The target was phage tail tube protein.

Target sequence: MKNRIAGTCFISVDGDQLELAGKLTCSLDLSEKEGLAGLSGVAGYKETPRVPFIDIEVFVPKGFPMDKLSSADDMVVTAELANGMTGVLSQAWVAGAKELDAAEGKMNLKFEGKDGKWI

Starting minibinder sequence: SLPEEKRALRTTGELFGLAKKTDDVKVVASYYLLALKAKKDAEVEDPFFEEDINRYIDKIARRLIKVAN

Backbone model:
């Protein structure tokens, strides 16, 4: 899948496949770097830790595990993208509030975790 | 190889998803054995894959203990 622009083919949370209803946004970096400029050019960078995440909109069918998503904090979240990239978020939890759009049967889920990696 | 290890990660995850949906100890035990086989057959040695494959195998094992009690 060379040069294919990323789209989402498969989303899994602890082995349960979710059905994507809208956008996926993710950042799996555990730190970020900010360049520092000096008088003679770029002097280096500083690095600060950050929380990796996968933020998705999903369809909410009958039997959706609302309570388990609210309480779990050791989930494995996998996102296989159409370009062949696979992102994995480990020891994950759902951050923030879950807001169900009852009219559309959709919900936004932001998963955060202790570790994130592309494989 | 990379495709085999990716497939093992997906397979072990799916086996845990199935293990969560049953209280039958014999069925959960079969999923545990299938997960071990999937890891072995893919010859997983790459730390990128091994860590999360093992995490799924551990989750299935814990499910097995829960339903056995």
């Amino acid at each position: 899948m060379k040069n294919r622009i990323a789209g989402t083919c498969f989303i899994s949370v602890d082995g349960d496949q979710l059905e994507l209803a809208g956008k996926l946004t993710c950042s799996l970096d555990l730190s970020e770097k900010e360049g520092l400029a000096g008088l003679s050019g770029v002097a280096g960078y500083k690095e600060t830790p950050r929380v990796p995440f996968i933020d998705i909109e999903v369809f909410v069918p009958k039997g959706f595990p609302m309570d388990k998503l609210s309480s779990a904090d050791d989930m494995v979240v996998t996102a296989e993208l159409a370009n062949g990239m696979t992102g994995v978020l480990s020891q994950a939890w759902v951050a923030g509030a879950k807001e169900l759009d009852a009219a559309e049967g959709k919900m936004n889920l932001k998963f955060e975790g202790k570790d994130g990696k592309w494989i | 190889s990379l495709p085999e290890e990716k497939r093992a990660l997906r397979t072990t995850g799916e086996l845990f998803g199935l293990a969560k949906k049953t209280d039958d100890v014999k069925v959960v035990a079969s999923y545990y054995l299938l997960a071990l086989k999937a890891k072995k057959d893919a010859e997983v040695e790459d730390p990128f894959f091994e860590e999360d494959i093992n995490r799924y195998i551990d989750k299935i094992a814990r499910r097995l203990i829960k339903v056995a009690n």

All structures and binding changes were computed predictions, and none was measured in the laboratory.

## Variant 1: D52V

Asp52, in helix 3 of the binder, lay against target Val76 and hydrogen-bonded to target Ser90. Binding with D52V was predicted to improve greatly, and this variant became the current lead. Valine gave up the hydrogen bond but contacted both Val76 and Val88 of the target. This nonpolar patch probably suited it better than a carboxylate, which is costly to shield from water.

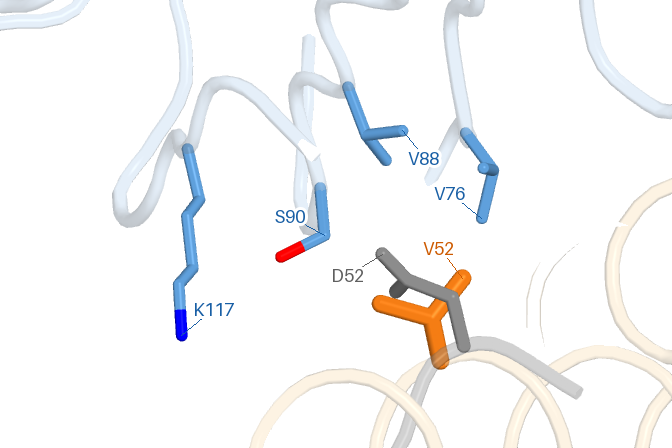
D52V beside target Val76, Val88 and Ser90, with the old side chain in gray, the new one in orange and target residues in blue. Dashes in these pictures mark polar contacts in a single prediction; the text goes by what most predictions agree on, which may be fewer bonds.

## Variant 2: R55G

Binder Arg55, also in helix 3, formed a salt bridge with target Asp74 and a hydrogen bond with target Gln91. Taken alone, R55G was expected to leave the binder attached far less tightly than the current lead. Glycine made no stable contact, and its flexibility may also have weakened the helix.

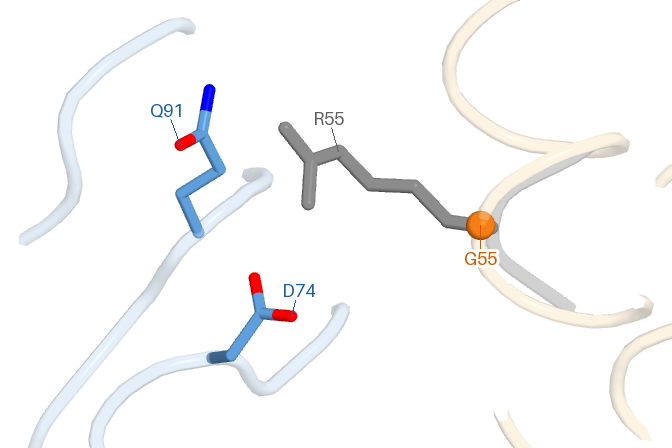
R55G with target Asp74 and Gln91.

## Variant 3: R10K+A61K

Binder Arg10, in helix 1, rested on target Phe10 and paired with target Glu80, whereas binder Ala61, in helix 3, had no lasting contact. The computed verdict on R10K+A61K was improved binding, and both replacements joined D52V in the current lead. Lys10 kept the salt bridge without touching Phe10, and Lys61 stayed off the interface. The contacts did not explain the gain, and neither replacement was tested separately.

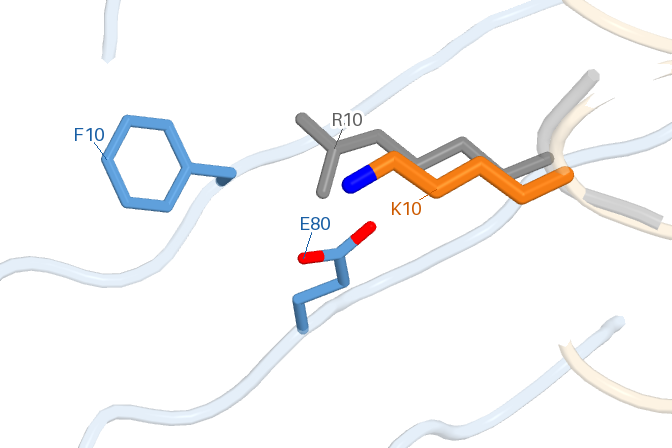
R10K with target Phe10 and Glu80.

## Variant 4: K59Y

From helix 3, binder Lys59 formed salt bridges with target Asp14 and Asp74 and hydrogen-bonded to the latter's backbone. Binding with K59Y was predicted to worsen sharply. Tyrosine only grazed Asp74, suggesting that a neutral ring could not substitute for a positive charge between these carboxylates.

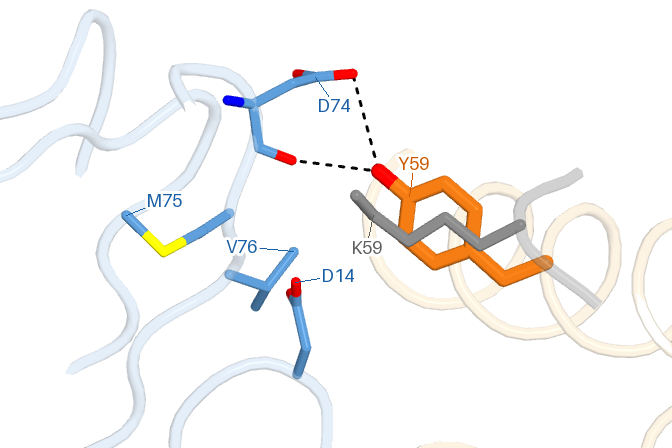
K59Y with target Asp14, Asp74, Met75 and Val76.

## Variant 5: G17S

Binder Gly17, in helix 1, brushed the target loop from Asp14 to Asp16. The G17S variant was expected to bind about as tightly as the current lead and was not retained. Serine met target Gly15 and hydrogen-bonded to Asp16, gains perhaps offset by the cost of stripping water from its hydroxyl.

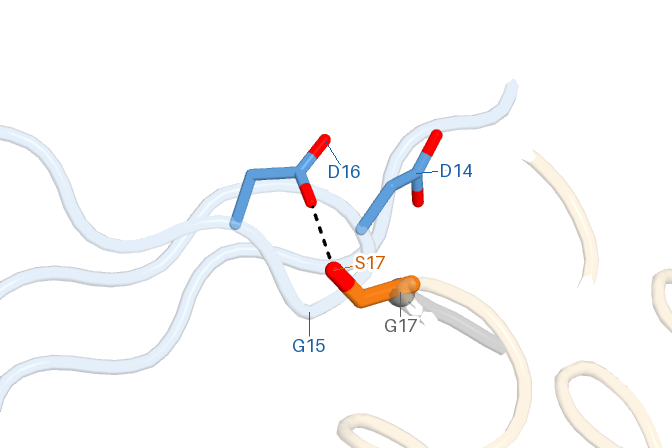
G17S with target Asp14, Gly15 and Asp16.

## Variant 6: K6Q+V52L

Binder Lys6, in helix 1, leaned on target Ile119, while binder Val52 covered target Val76 and Val88. For K6Q+V52L, the modelled verdict was much weaker binding. Gln6 still reached Ile119, but Leu52 kept only Val88, and binder Asp46 lost its salt bridge to target Lys117. Leucine may have been too long for the patch, although its effect could not be separated from that of K6Q.

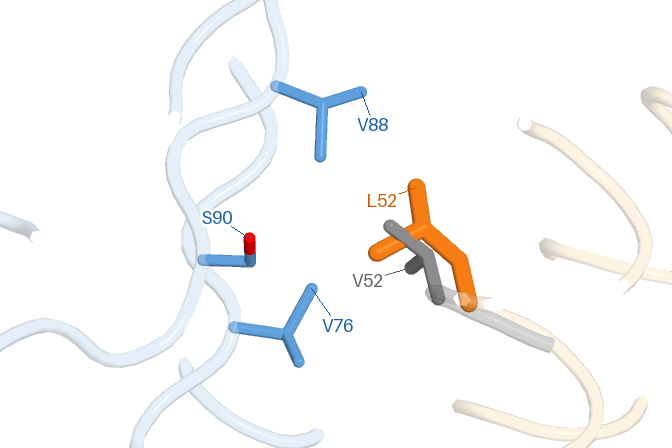
V52L with target Val76, Val88 and Ser90.

## Variant 7: G13T

Gly13, in helix 1 of the binder, made only glancing contact with target Gly15. Predicted binding worsened with G13T. Threonine merely skimmed target Ser12 and Gly15, while binder Phe48 lost contact with target Ile119. The branched side chain may have nudged the binder out of position without gaining useful packing.

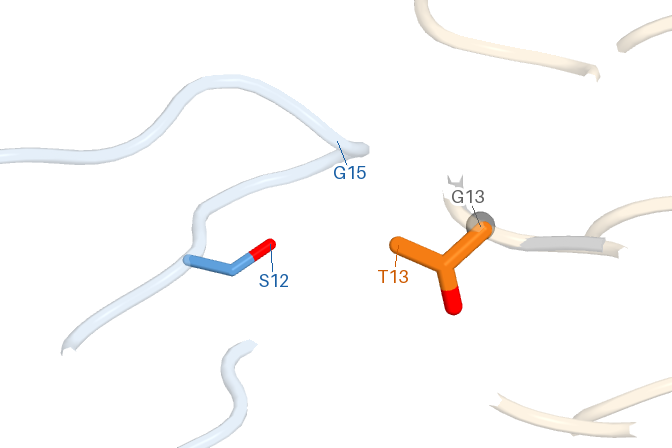
G13T with target Ser12 and Gly15.

## Variant 8: K6H+F49L+K59Q

Binder Lys6 and Phe49, the latter in helix 3, both touched target Ile119, and binder Lys59 bridged target Asp14 and Asp74. As a whole, the K6H+F49L+K59Q variant was expected to bind less tightly than the current lead. His6 and Leu49 stayed against Ile119, but Gln59 found no steady partner. The missing salt bridges were a likely cause, as with K59Y.

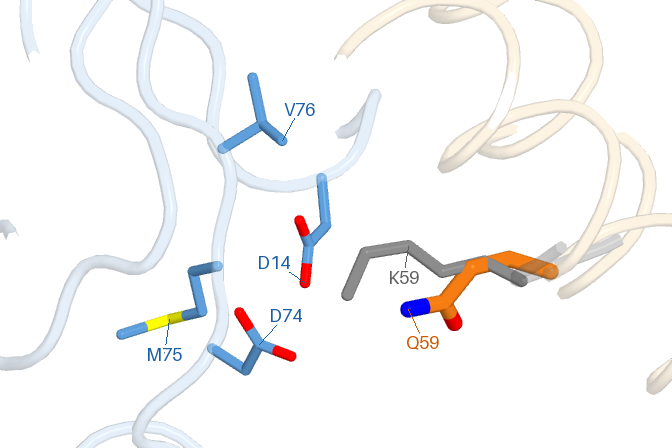
K59Q with target Asp14, Asp74, Met75 and Val76.

## Variant 9: F16L+V52S

Binder Phe16, in helix 1, lay against target Asp14, and binder Val52 against target Val76 and Val88. The prediction for F16L+V52S was weaker binding. Leu16 preserved the Asp14 contact, whereas Ser52 exchanged the valine patch for a hydrogen bond to target Ser90. This echoed the original Asp52 and suggested that nonpolar packing mattered more here, though F16L may have contributed.

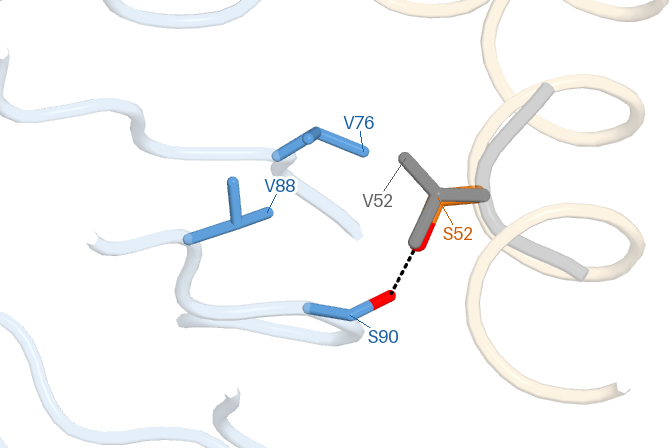
V52S with target Val76, Val88 and Ser90.

## Variant 10: G17Q+F48Q

Binder Gly17 skirted the target's Asp14 loop, and binder Phe48, in helix 3, sat against target Val88, Asp115, Gly116, Lys117 and Ile119. Binding with G17Q+F48Q was predicted to deteriorate greatly. The binder could not be placed reliably, so the new contacts were unknown. Loss of the broad aromatic contact and crowding at the loop were both plausible causes.

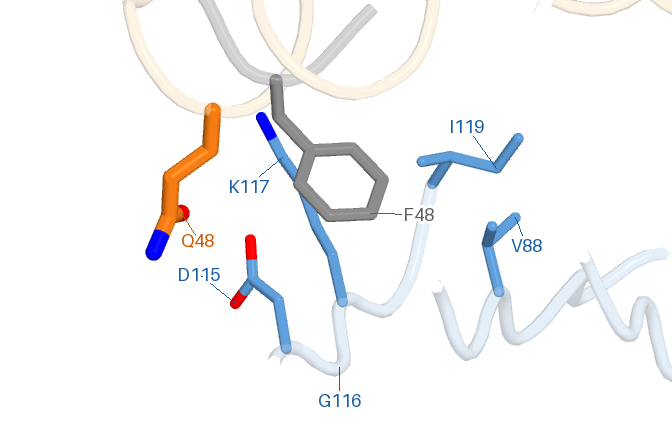
F48Q with target Val88, Asp115, Gly116, Lys117 and Ile119.

## Variant 11: K6S+F49S

Binder Lys6 and Phe49 met target Ile119 from different helices. The K6S+F49S variant was expected to bind far less tightly than the current lead. No dependable arrangement of the complex emerged, but short, polar serines would probably have covered the isoleucine poorly.

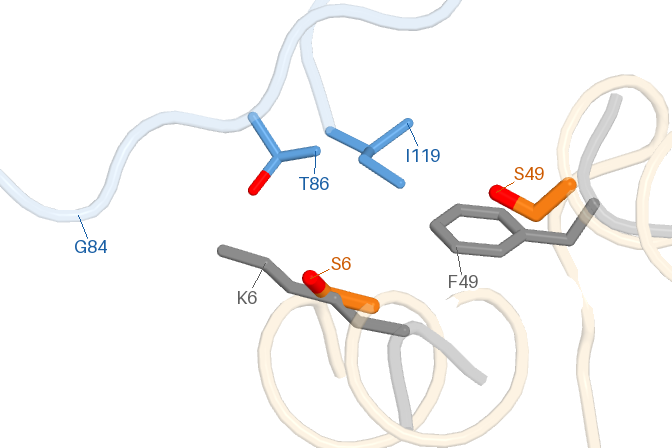
K6S+F49S with target Gly84, Thr86 and Ile119.

## Variant 12: G17F+F48N+K59I

In the binder, Gly17 bordered the target's Asp14 loop, Phe48 covered the strand surface around target Val88, and Lys59 paired with target Asp14 and Asp74. The computed verdict on G17F+F48N+K59I was a large loss of binding. The binder's placement was uncertain. Added bulk at the loop and removal of the Phe48 ring and Lys59 charge could each have played a part.

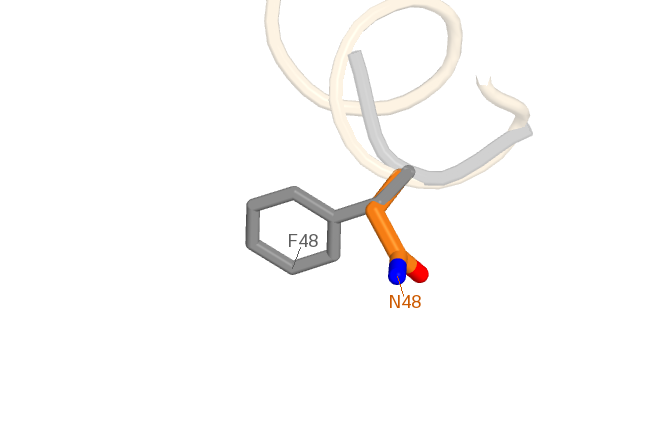
F48N, with the old binder superimposed on the new pose.

## Variant 13: D46E+Y56L

Asp46, in a binder loop, formed a salt bridge with target Lys117, and binder Tyr56, in helix 3, spanned target Asp14 and Val76. Modelled binding declined with D46E+Y56L. Glu46 touched Lys117 without the salt bridge, Leu56 reached only Val76, and binder Lys10 lost its pairing with target Glu80. Either the longer acid or the shorter reach of leucine might have loosened the fit.

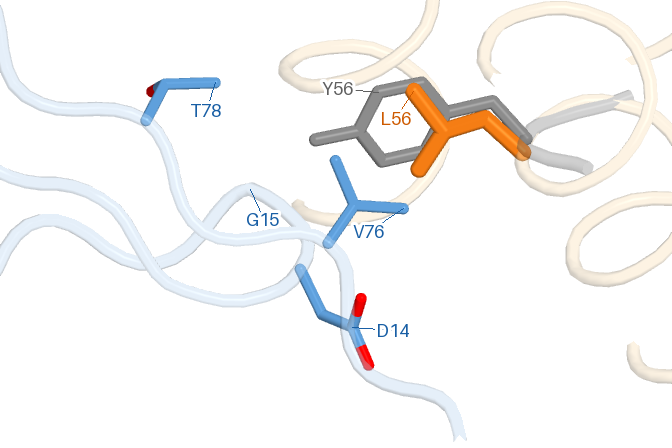
Y56L with target Asp14, Gly15, Val76 and Thr78.

## Variant 14: K6M+D46K+R55P

Binder Lys6, Asp46 and Arg55 engaged target Ile119, Lys117 and Gln91, respectively. Taken together, K6M+D46K+R55P gave a variant expected to bind much less tightly than the current lead. The complex was too uncertain for contacts to be assigned. Proline probably disrupted helix 3, and Lys46 may have been repelled by target Lys117.

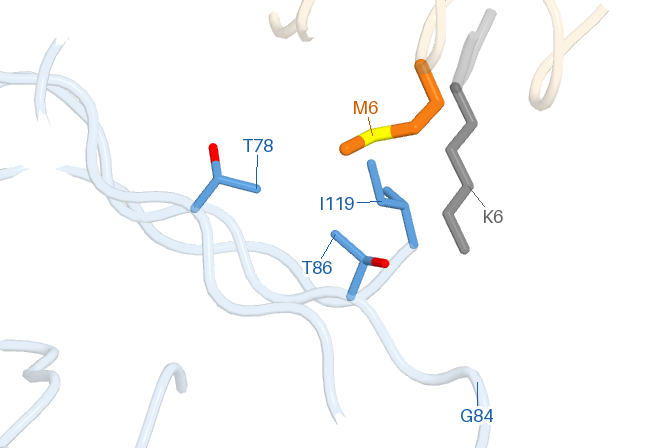
K6M with target Thr78, Gly84, Thr86 and Ile119.

## Variant 15: F16W+E51D+Y56E

Binder Phe16 and Tyr56 both contacted target Asp14, with Tyr56 also on target Val76, while binder Glu51, in helix 3, grazed target Gln91. For F16W+E51D+Y56E, the modelled verdict was weaker binding. Trp16 kept its contact, Glu56 retained only Val76, and Asp51 lay near target Asp115. Binder Lys59 also lost its salt bridge to target Asp74. Carboxylates facing an already acidic surface were a plausible cause.

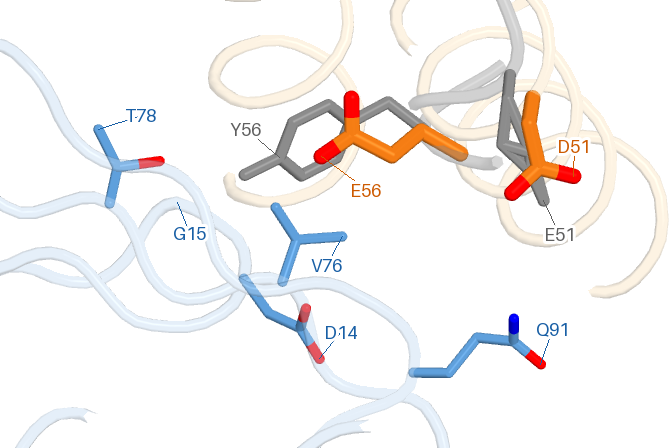
Y56E and E51D with target Asp14, Val76 and Gln91.

## Variant 16: G17A+V28I+F49I

Binder Gly17 lightly touched the target's Asp14 loop, binder Val28, in helix 2, had no stable contact, and binder Phe49 rested on target Ile119. Binding with G17A+V28I+F49I was predicted to improve, and all three replacements entered the current lead. Ala17 settled against target Gly15, Ile49 kept the Ile119 contact, and Ile28 remained off the interface. Alanine may have steadied helix 1 while adding a small nonpolar contact, but no single replacement could be credited.

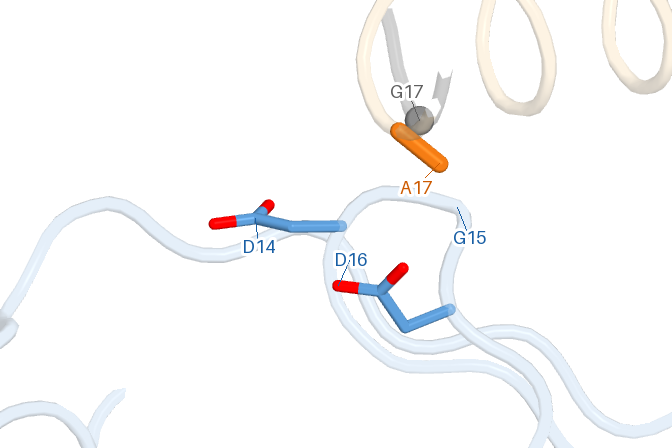
G17A with target Asp14, Gly15 and Asp16.

## Variant 17: K21A

Binder Lys21, in helix 1, scarcely reached target Asp16. The K21A variant was expected to bind about as tightly as the current lead and was not carried forward. Alanine made no lasting contact. The lysine's salt bridge to Asp16 had come and gone in earlier variants, so it probably contributed little.

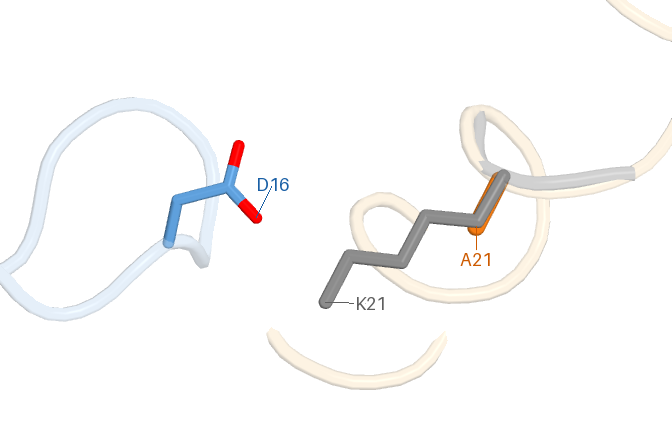
K21A with target Asp16.

## Variant 18: F48Q

Binder Phe48 still lay across target Val88, Asp115, Gly116, Lys117 and Ile119. The computed verdict on F48Q alone was worsened binding. Glutamine touched only Lys117, and although polar contacts formed elsewhere, binder Lys10 and Asp46 lost their salt bridges and binder Val52 slipped off target Val76. The ring therefore seemed to help seat the wider interface.

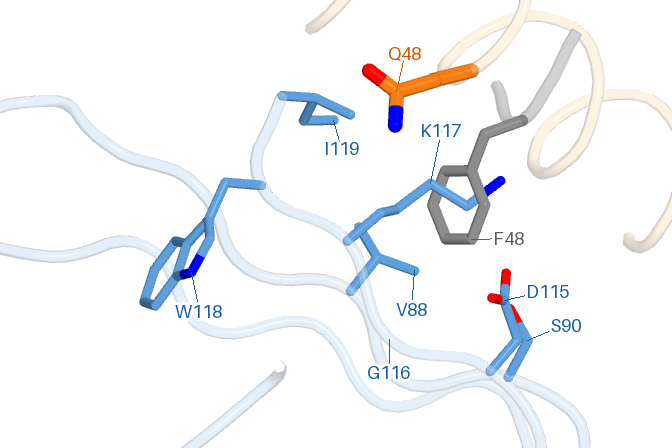
F48Q with target Val88, Ser90 and the stretch from Asp115 to Ile119.

## Overall result

The best design was variant 16, which carried R10K+G17A+V28I+F49I+D52V+A61K relative to the start. It was predicted to bind far better than the starting design, and its interface was modelled with confidence.

Final sequence: SLPEEKRALKTTGELFALAKKTDDVKVIASYYLLALKAKKDAEVEDPFIEEVINRYIDKIKRRLIKVAN

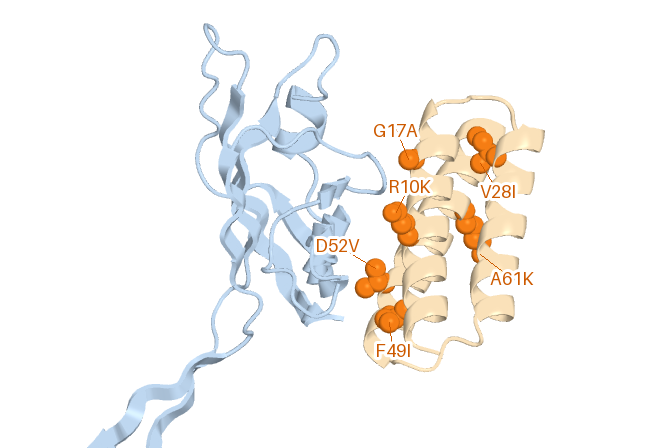
The final complex, with the target in pale blue, the binder in pale orange and side chains that differ from the start as orange spheres.

The predictions favored a nonpolar center on binder helix 3: a compact valine at position 52 against target Val76 and Val88, a phenylalanine at 48 across the strand from target Asp115 to Ile119, and a hydrophobic side chain at 49 joining binder Lys6 on target Ile119. Binder Tyr56 extended this surface toward target Asp14, while a small residue at 17 and glycine at 13 suited the surface around target Gly15.

Around that center, the predictions favored complementary charges. Binder Lys59, between target Asp14 and Asp74, and binder Arg55, beside target Asp74 and Gln91, had the clearest support from single replacements. Binder Lys10, Lys20 and Asp46 also paired with target Glu80, Asp16 and Lys117, respectively, whereas binder Lys21 appeared dispensable. The changes most clearly to be avoided were removing the positive side chain at 55 or 59, exchanging the ring at 48 for a polar group, and placing a polar residue at 52. On weaker evidence from combined replacements, the predictions also disfavored leucine at 52, bulk at 17, serines at 6 and 49, and an acid at 56.